The target is a YabP/YqfC family sporulation protein from Oscillospiraceae.

Target sequence: MKRKIKQKIKETLAFPAEVIMDSPKIVLEANYNVWIENYIGIIEYSDKEVKVNTADFIVKITGESLLMDFVTNEDLSISGKITSVVYE

Starting minibinder sequence: SEEARDRRLARFLEQLLETNKGMYIFITVFDSLAAQNPSEKQIEQLIDASKDLKEIAKEEAPEEEREDLVEDFEENVEEAEELLEKKKAAN

The predicted pose of the binder on its target:
Amino acid sequence: MKRKIKQKIKETLAFPAEVIMDSPKIVLEANYNVWIENYIGIIEYSDKEVKVNTADFIVKITGESLLMDFVTNEDLSISGKITSVVYE
Amino acid sequence: SEEARDRRLARFLEQLLETNKGMYIFITVFDSLAAQNPSEKQIEQLIDASKDLKEIAKEEAPEEEREDLVEDFEENVEEAEELLEKKKAAN
């Protein structure tokens, strides 16, 4: 069975064993950067769309040339030409 | 420049090796990184990171996930090596 962990992340929308319950903090710098604290998973990552799951909702970031600048256990940063940030 | 892109990828991958979530993040983002027309050096960085994360999984992954994580990283190695061969044949 191939890609069991990848498939599980897609099905559950969270990284395994993630239990963060705090609300996310989301900071948008103009239209070129989004910083997110307290995420529980990354469920989609491409140059046009990034979806980040949190305790409260999925943060969908749409744009062009999207790139994850850094990622830690607690936060992440996405840069590029951001056209929308939507909570789903 | 390509050198700047190489350094950014190297830094990002190094952060994943140092982050508890790094194994899962790499599994999630691998296809996107491979699809961005990477240079031979960038493909080699993906191979190296996949091998490093496979070894980290053997030593540090939760027991119930260890075999599955190792398998996911082995598949990443195989895909990146195939991509490297195709890249070299095109050049």

Every structure and outcome here is computed, and none has been confirmed by experiment.

## Mutant 1: p.Phe12Tyr

Introducing p.Phe12Tyr into the binder decreases its predicted affinity for the target. In the starting design, Phe12 sits in the first helix, against the target's Met68 and Val71. Tyrosine adds a hydroxyl, which may be unwelcome on such a greasy surface, but the mutant cannot be placed reliably enough to check. The starting sequence remains our working design.

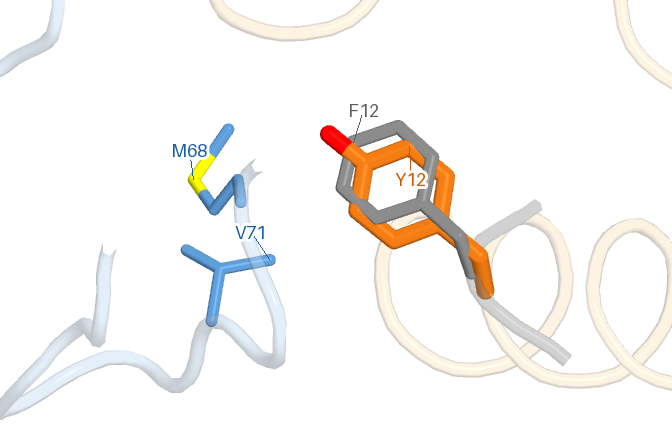
The p.Phe12Tyr substitution beside the target's Met68 and Val71, with the old side chain in gray, the new one in orange and target residues in blue. In every panel, a dashed line is a polar contact in that particular model; only those that persist from model to model count as bonds in the text.

## Mutant 2: p.Thr19Lys

In the p.Thr19Lys mutant, the predicted bond with the target is weaker than in the working design. The binder's Thr19, in the loop after the first helix, rests on the target's Thr72. Lysine puts a long, charged chain in place of a compact, neutral one. That may fit poorly, though again we have no trustworthy pose to inspect. We keep threonine.

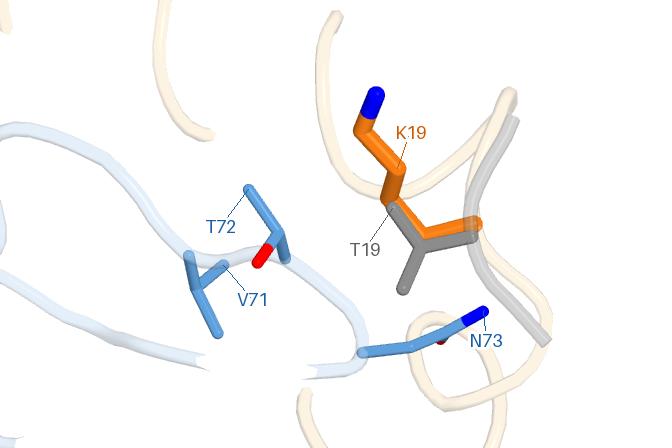
The p.Thr19Lys substitution near the target's Val71, Thr72 and Asn73.

## Mutant 3: p.Ile27Val

The p.Ile27Val substitution is predicted to be highly favorable for binding. In the binder's second helix, Ile27 leans on Ile5 and Lys6 of a target helix. Valine, one carbon smaller, meets the target's Ile9 instead.

Further along, the binder's Thr28 and Val29 pick up the target's Ile43 and Ile42, respectively, and its Gln36 hydrogen-bonds to the backbone of the target's Asp47. A backbone bond from the binder's Lys21 to the target's Asn73 is lost. Trimming the side chain plausibly lets the whole helix settle better. This becomes the working design.

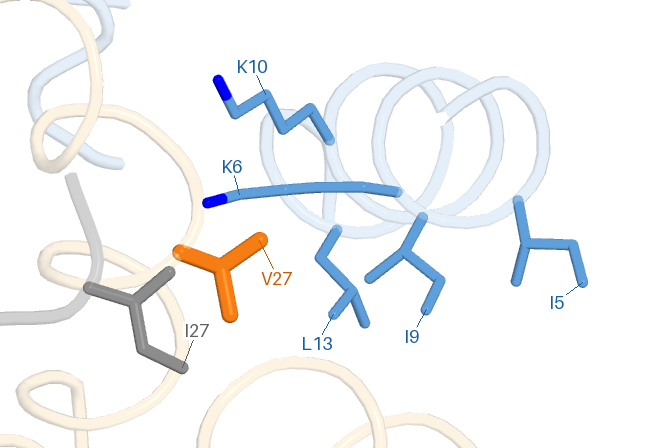
The p.Ile27Val substitution with the target's Ile5, Lys6, Ile9, Lys10 and Leu13.

## Mutant 4: p.Phe12Tyr with Val27

Engineered into the new working design, p.Phe12Tyr greatly loosens predicted binding. Here the binder's Phe12 touches the target's Tyr45 as well as Met68 and Val71. Tyrosine keeps Met68 and Val71 but loses Tyr45, and the binder's Leu33 loses that same partner. The added hydroxyl seems hard to accommodate in this hydrophobic patch, so we leave it out.

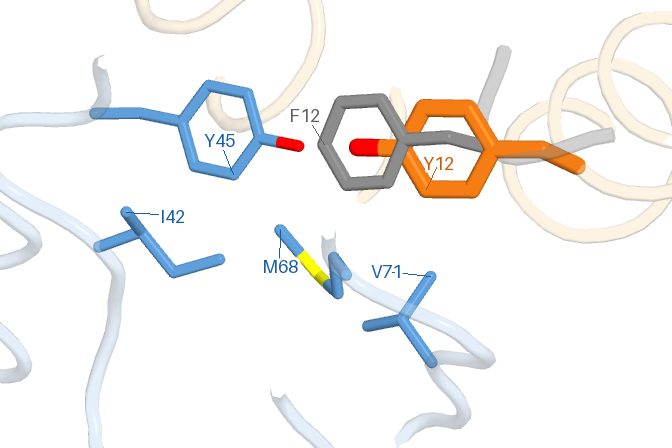
The p.Phe12Tyr substitution among the target's Ile42, Tyr45, Met68 and Val71.

## Mutant 5: p.Ser32Ala

The p.Ser32Ala mutant underperforms the working design in predicted binding. Ser32, in the binder's second helix, hydrogen-bonds to the backbone of the target's Tyr45. Alanine has no hydroxyl and simply rests against that residue. The pose shifts, and the binder's Phe12 also loses touch with the target's Tyr45. A small polar group may suit this strand edge, although the movement makes it hard to blame one bond. Serine stays.

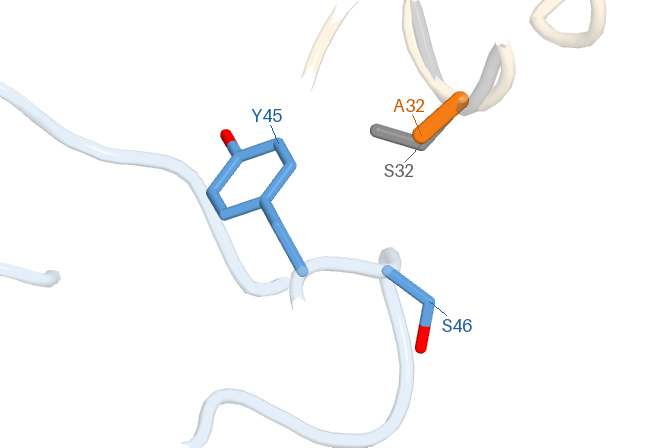
The p.Ser32Ala substitution by the target's Tyr45 and Ser46, with the old binder laid onto the new pose.

## Mutant 6: p.Gln36Leu

With p.Gln36Leu, the binder's modelled grip on the target is looser than before. From the loop after the second helix, Gln36 hydrogen-bonds to the backbone of the target's Tyr45 and Asp47 and lies against Ser46. Leucine only leans on Asp47, and the pose moves. This polar stretch of the target probably favors an amide over a hydrocarbon. We retain glutamine.

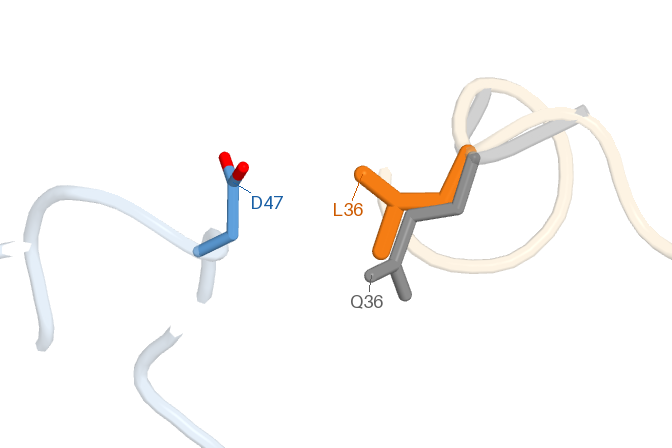
The p.Gln36Leu substitution near the target's Asp47, with the old binder superimposed on the new pose.

## Mutant 7: p.Asp31Val

Introducing p.Asp31Val sharply decreases the binder's predicted affinity. Asp31, in the second helix, forms a salt bridge with the target's Lys6, whereas valine finds no lasting partner. The binder's Glu75 takes up a bridge to that lysine, but its Val27 loses the target's Ile9. We might infer that the original charge pair helps position the helix in a way the replacement cannot. Aspartate remains.

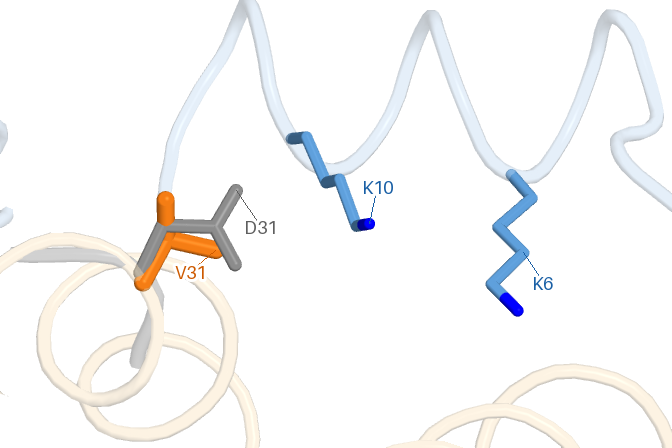
The p.Asp31Val substitution with the target's Lys6 and Lys10.

## Mutant 8: p.Ser32Met

In the p.Ser32Met mutant, the computed bond with the target is much weaker than in the working design. Serine's hydrogen bond to the backbone of the target's Tyr45 disappears, and methionine only grazes Tyr45 and Ser46. The binder's neighboring Leu33 loses the target's Tyr45 too. Alanine also lacks the hydroxyl yet costs less, which suggests that bulk is an additional problem here. We stay with serine.

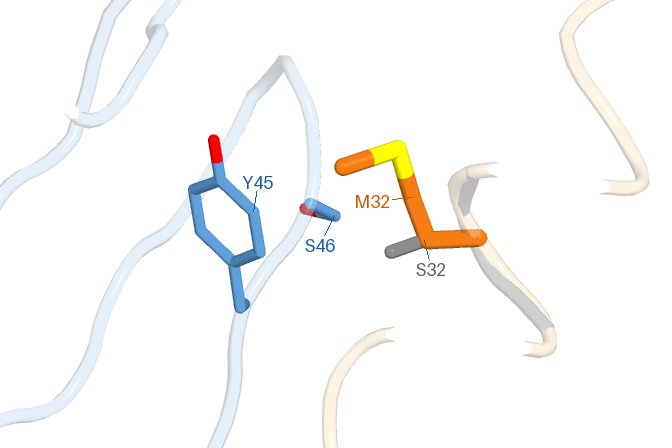
The p.Ser32Met substitution beside the target's Tyr45 and Ser46, with the old binder overlaid on the new pose.

## Mutant 9: p.Val29Leu

The p.Val29Leu substitution is predicted to be unfavorable for binding. Val29, in the binder's second helix, lies across the target's Ile42, Glu44 and Tyr45. Leucine trades Tyr45 for Ile43. Meanwhile, the binder's Thr28 and Gln36 lose their hydrogen bonds to the backbone of the target's Ile42 and Asp47, respectively. The larger side chain may hold the helix away from the strand, and we do not carry it forward.

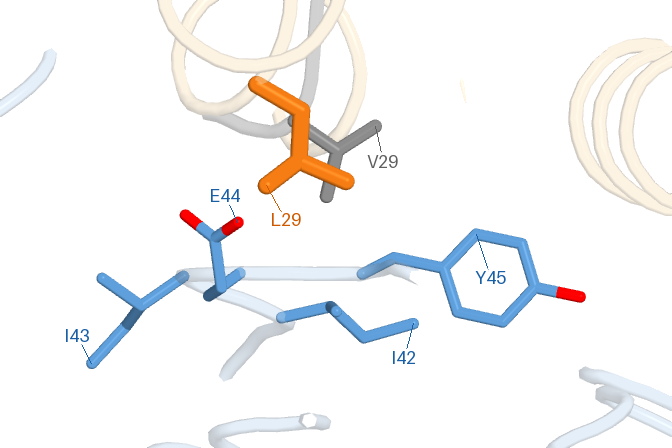
The p.Val29Leu substitution against the target's Ile42, Ile43, Glu44 and Tyr45.

## Mutant 10: p.Phe12Met

Engineered into the working design, p.Phe12Met tightens predicted binding. Where the binder's Phe12 touches the target's Tyr45, Met68 and Val71, methionine keeps only Met68. But the binder's Leu16 now covers the target's Val71, and its Arg5 and Lys21 gain hydrogen bonds to the backbone of the target's Leu66 and Ile40, respectively.

Methionine is nonpolar and more flexible than either ring we have seen here, so it may let its neighbors fit better. Notice, too, that the binder's Val29 gives up the target's Ile42 and Glu44, so losing contacts need not hurt. The working design now carries Met12 and Val27.

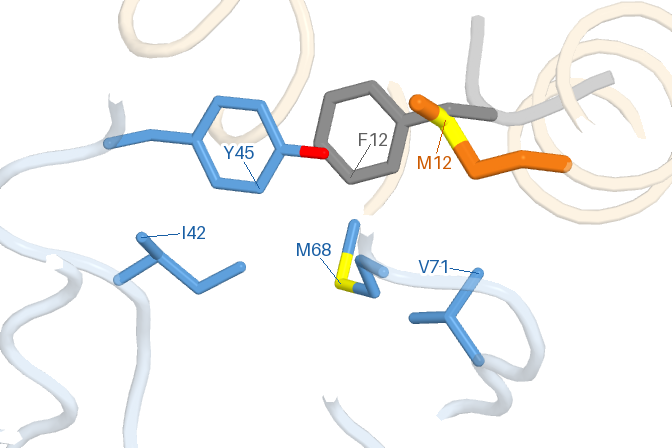
The p.Phe12Met substitution among the target's Ile42, Tyr45, Met68 and Val71.

## Mutant 11: p.Val27Thr

The p.Val27Thr mutant falls far short of the working design in predicted binding. The binder's Val27 nestles against the target's Lys6 and Ile9. Threonine has nearly the same shape, with a hydroxyl in place of a methyl, yet it holds no consistent contact. Taken with the isoleucine result, this suggests that the site needs a side chain that is both compact and nonpolar. Valine keeps its place.

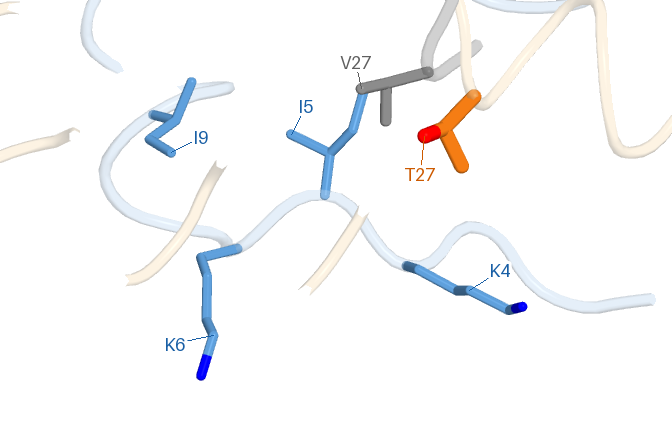
The p.Val27Thr substitution with the target's Lys4, Ile5, Lys6 and Ile9.

## Mutant 12: p.Tyr24Arg

With p.Tyr24Arg, the predicted grip on the target is far looser than before. Tyr24, in the binder's second helix, lays its ring on the target's Ile9. Arginine would bring a positive charge to a hydrophobic spot on a lysine-rich helix. That is a plausible mismatch, but the mutant's placement is too uncertain to show it. We keep tyrosine.

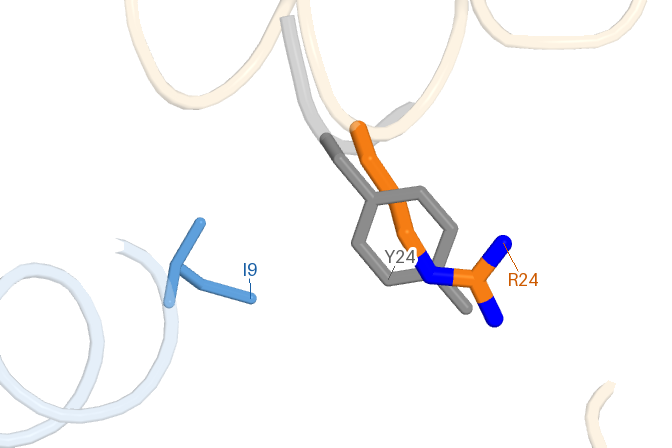
The p.Tyr24Arg substitution near the target's Ile9, with the mutant laid onto the earlier design's pose.

## Mutant 13: p.Glu65Asp

Introducing p.Glu65Asp leaves the predicted affinity essentially unchanged. In the working design, Glu65 of the binder's fourth helix has no regular partner on the target. The shorter aspartate touches the target's Ile5 and forms a salt bridge with Lys8, while the binder's Arg5 loses its bond to the target's Leu66. A new salt bridge is evidently no guarantee of a gain, and the working design stands.

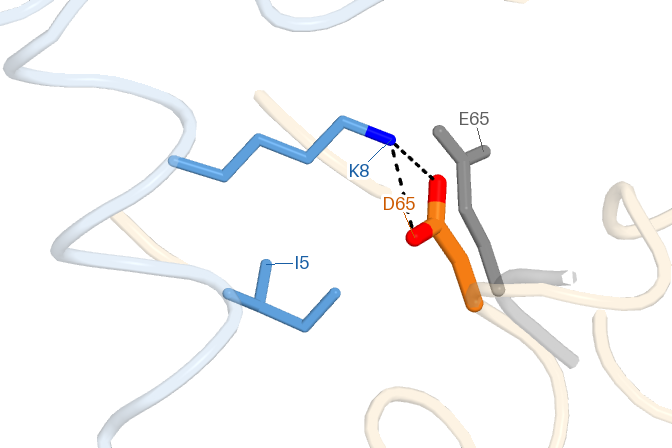
The p.Glu65Asp substitution by the target's Ile5 and Lys8.

## Mutant 14: p.Lys21Arg

In the p.Lys21Arg mutant, the modelled bond with the target is about as strong as in the working design. Early in the binder's second helix, Lys21 donates hydrogen bonds to the backbone of the target's Tyr39, Ile40 and Asn73. Arginine preserves these and reaches the target's Phe15, though the bond from its own backbone to Asn73 is gone. Either long, positive side chain seems able to serve these carbonyls. Lysine stays.

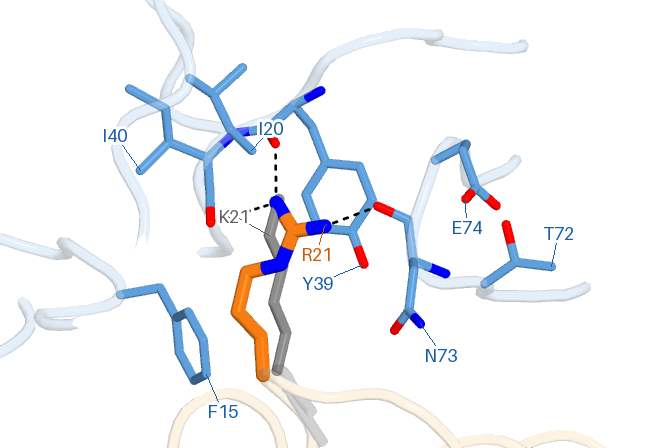
The p.Lys21Arg substitution with target residues including Phe15, Tyr39, Ile40 and Asn73.

## Mutant 15: p.Tyr24Phe

The p.Tyr24Phe substitution is predicted to be roughly neutral for binding. Phenylalanine rests on the target's Ile9 just as the binder's Tyr24 does. Set beside the arginine result, this suggests that the ring's nonpolar surface is what counts and the hydroxyl is dispensable. With no clear gain, we hold on to tyrosine.

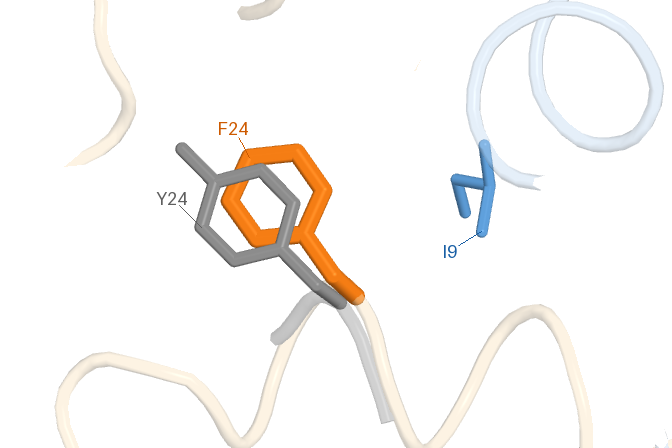
The p.Tyr24Phe substitution beside the target's Ile9.

## Mutant 16: p.Glu71Tyr

Engineered into the working design, p.Glu71Tyr keeps predicted binding about where it is. Glu71, in the binder's fourth helix, only brushes the target's Ile5. Tyrosine reaches Met1, at the very tip of the target chain. A chain end is often mobile, which may be why touching it adds so little. The working design is unchanged.

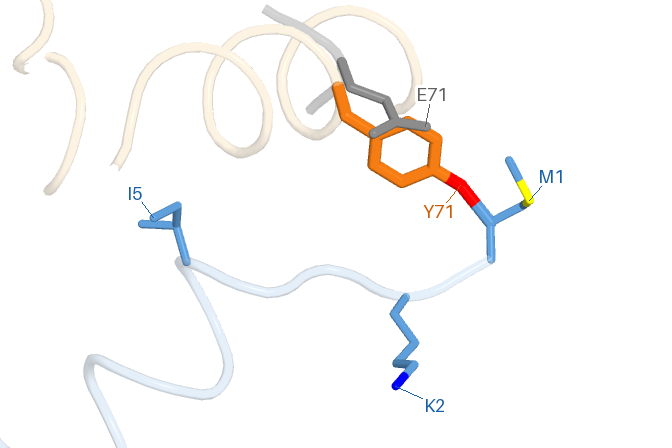
The p.Glu71Tyr substitution near the target's Met1, Lys2 and Ile5.

## Mutant 17: p.Val29Ala

The p.Val29Ala mutant outperforms the working design in predicted binding. At this stage the binder's Val29 touches only the target's Tyr45, and alanine maintains that contact. The binder's Met12 now reaches that tyrosine too, and its Glu75 meets the target's Lys2. The binder's Ser32 moves over to the target's Ser46 and gives up its hydrogen bond to Tyr45, so that bond appears not to be essential.

Since leucine does worse here and alanine better, a smaller side chain probably lets the helix sit more comfortably. Alanine also favors helix formation more than valine does. We carry this substitution forward.

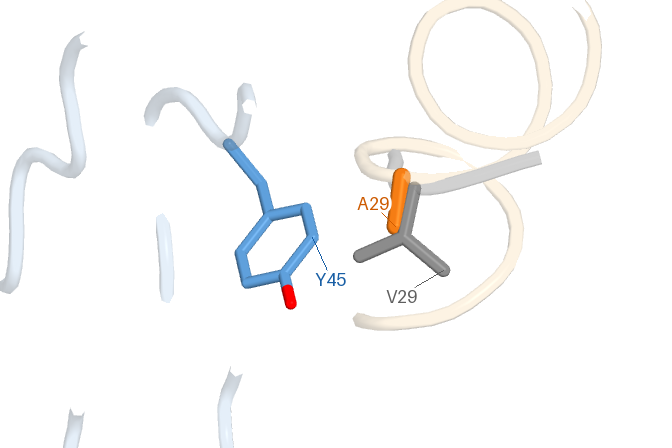
The p.Val29Ala substitution against the target's Tyr45.

## What the predictions favor

The best design overall combines p.Phe12Met, p.Ile27Val and p.Val29Ala. It is predicted to bind far better than the starting design, with a confidently modelled interface.

Final sequence: SEEARDRRLARMLEQLLETNKGMYIFVTAFDSLAAQNPSEKQIEQLIDASKDLKEIAKEEAPEEEREDLVEDFEENVEEAEELLEKKKAAN

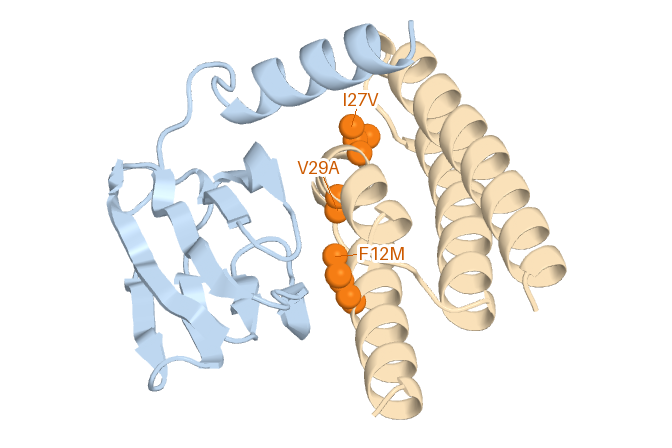
The whole final complex, with the target in pale blue, the binder in pale orange and the side chains that differ from the start as orange spheres.

The predictions favor modestly sized nonpolar side chains at the heart of the interface. Binder position 12 does best with flexible methionine, against the target's Tyr45, Leu67 and Met68. Position 27 prefers valine, facing the target's Lys6 and Ile9, and position 29 prefers alanine, facing its Tyr45. At binder position 24, tyrosine or phenylalanine can cover the target's Ile9. The binder's Leu16 and Ile25 add hydrophobic contact, though neither is varied here.

Around this core, the predictions favor polar anchors: lysine or arginine at binder position 21 for the target's backbone at Tyr39, Ile40 and Asn73, and aspartate at 31 for the target's Lys6. The binder's Thr19, Ser32 and Gln36 each fare better than the replacements tried. The added contacts at binder positions 65 and 71 bring no clear predicted benefit.

On the computed evidence, a binder should avoid extra bulk at 27, 29 and 32, an added hydroxyl at 12 or 27, a positive charge at 19 or 24, and greasy replacements at 31, 32 and 36. Above all, the predictions favor a second helix with small side chains where it lies close to the target, held by polar groups toward either end.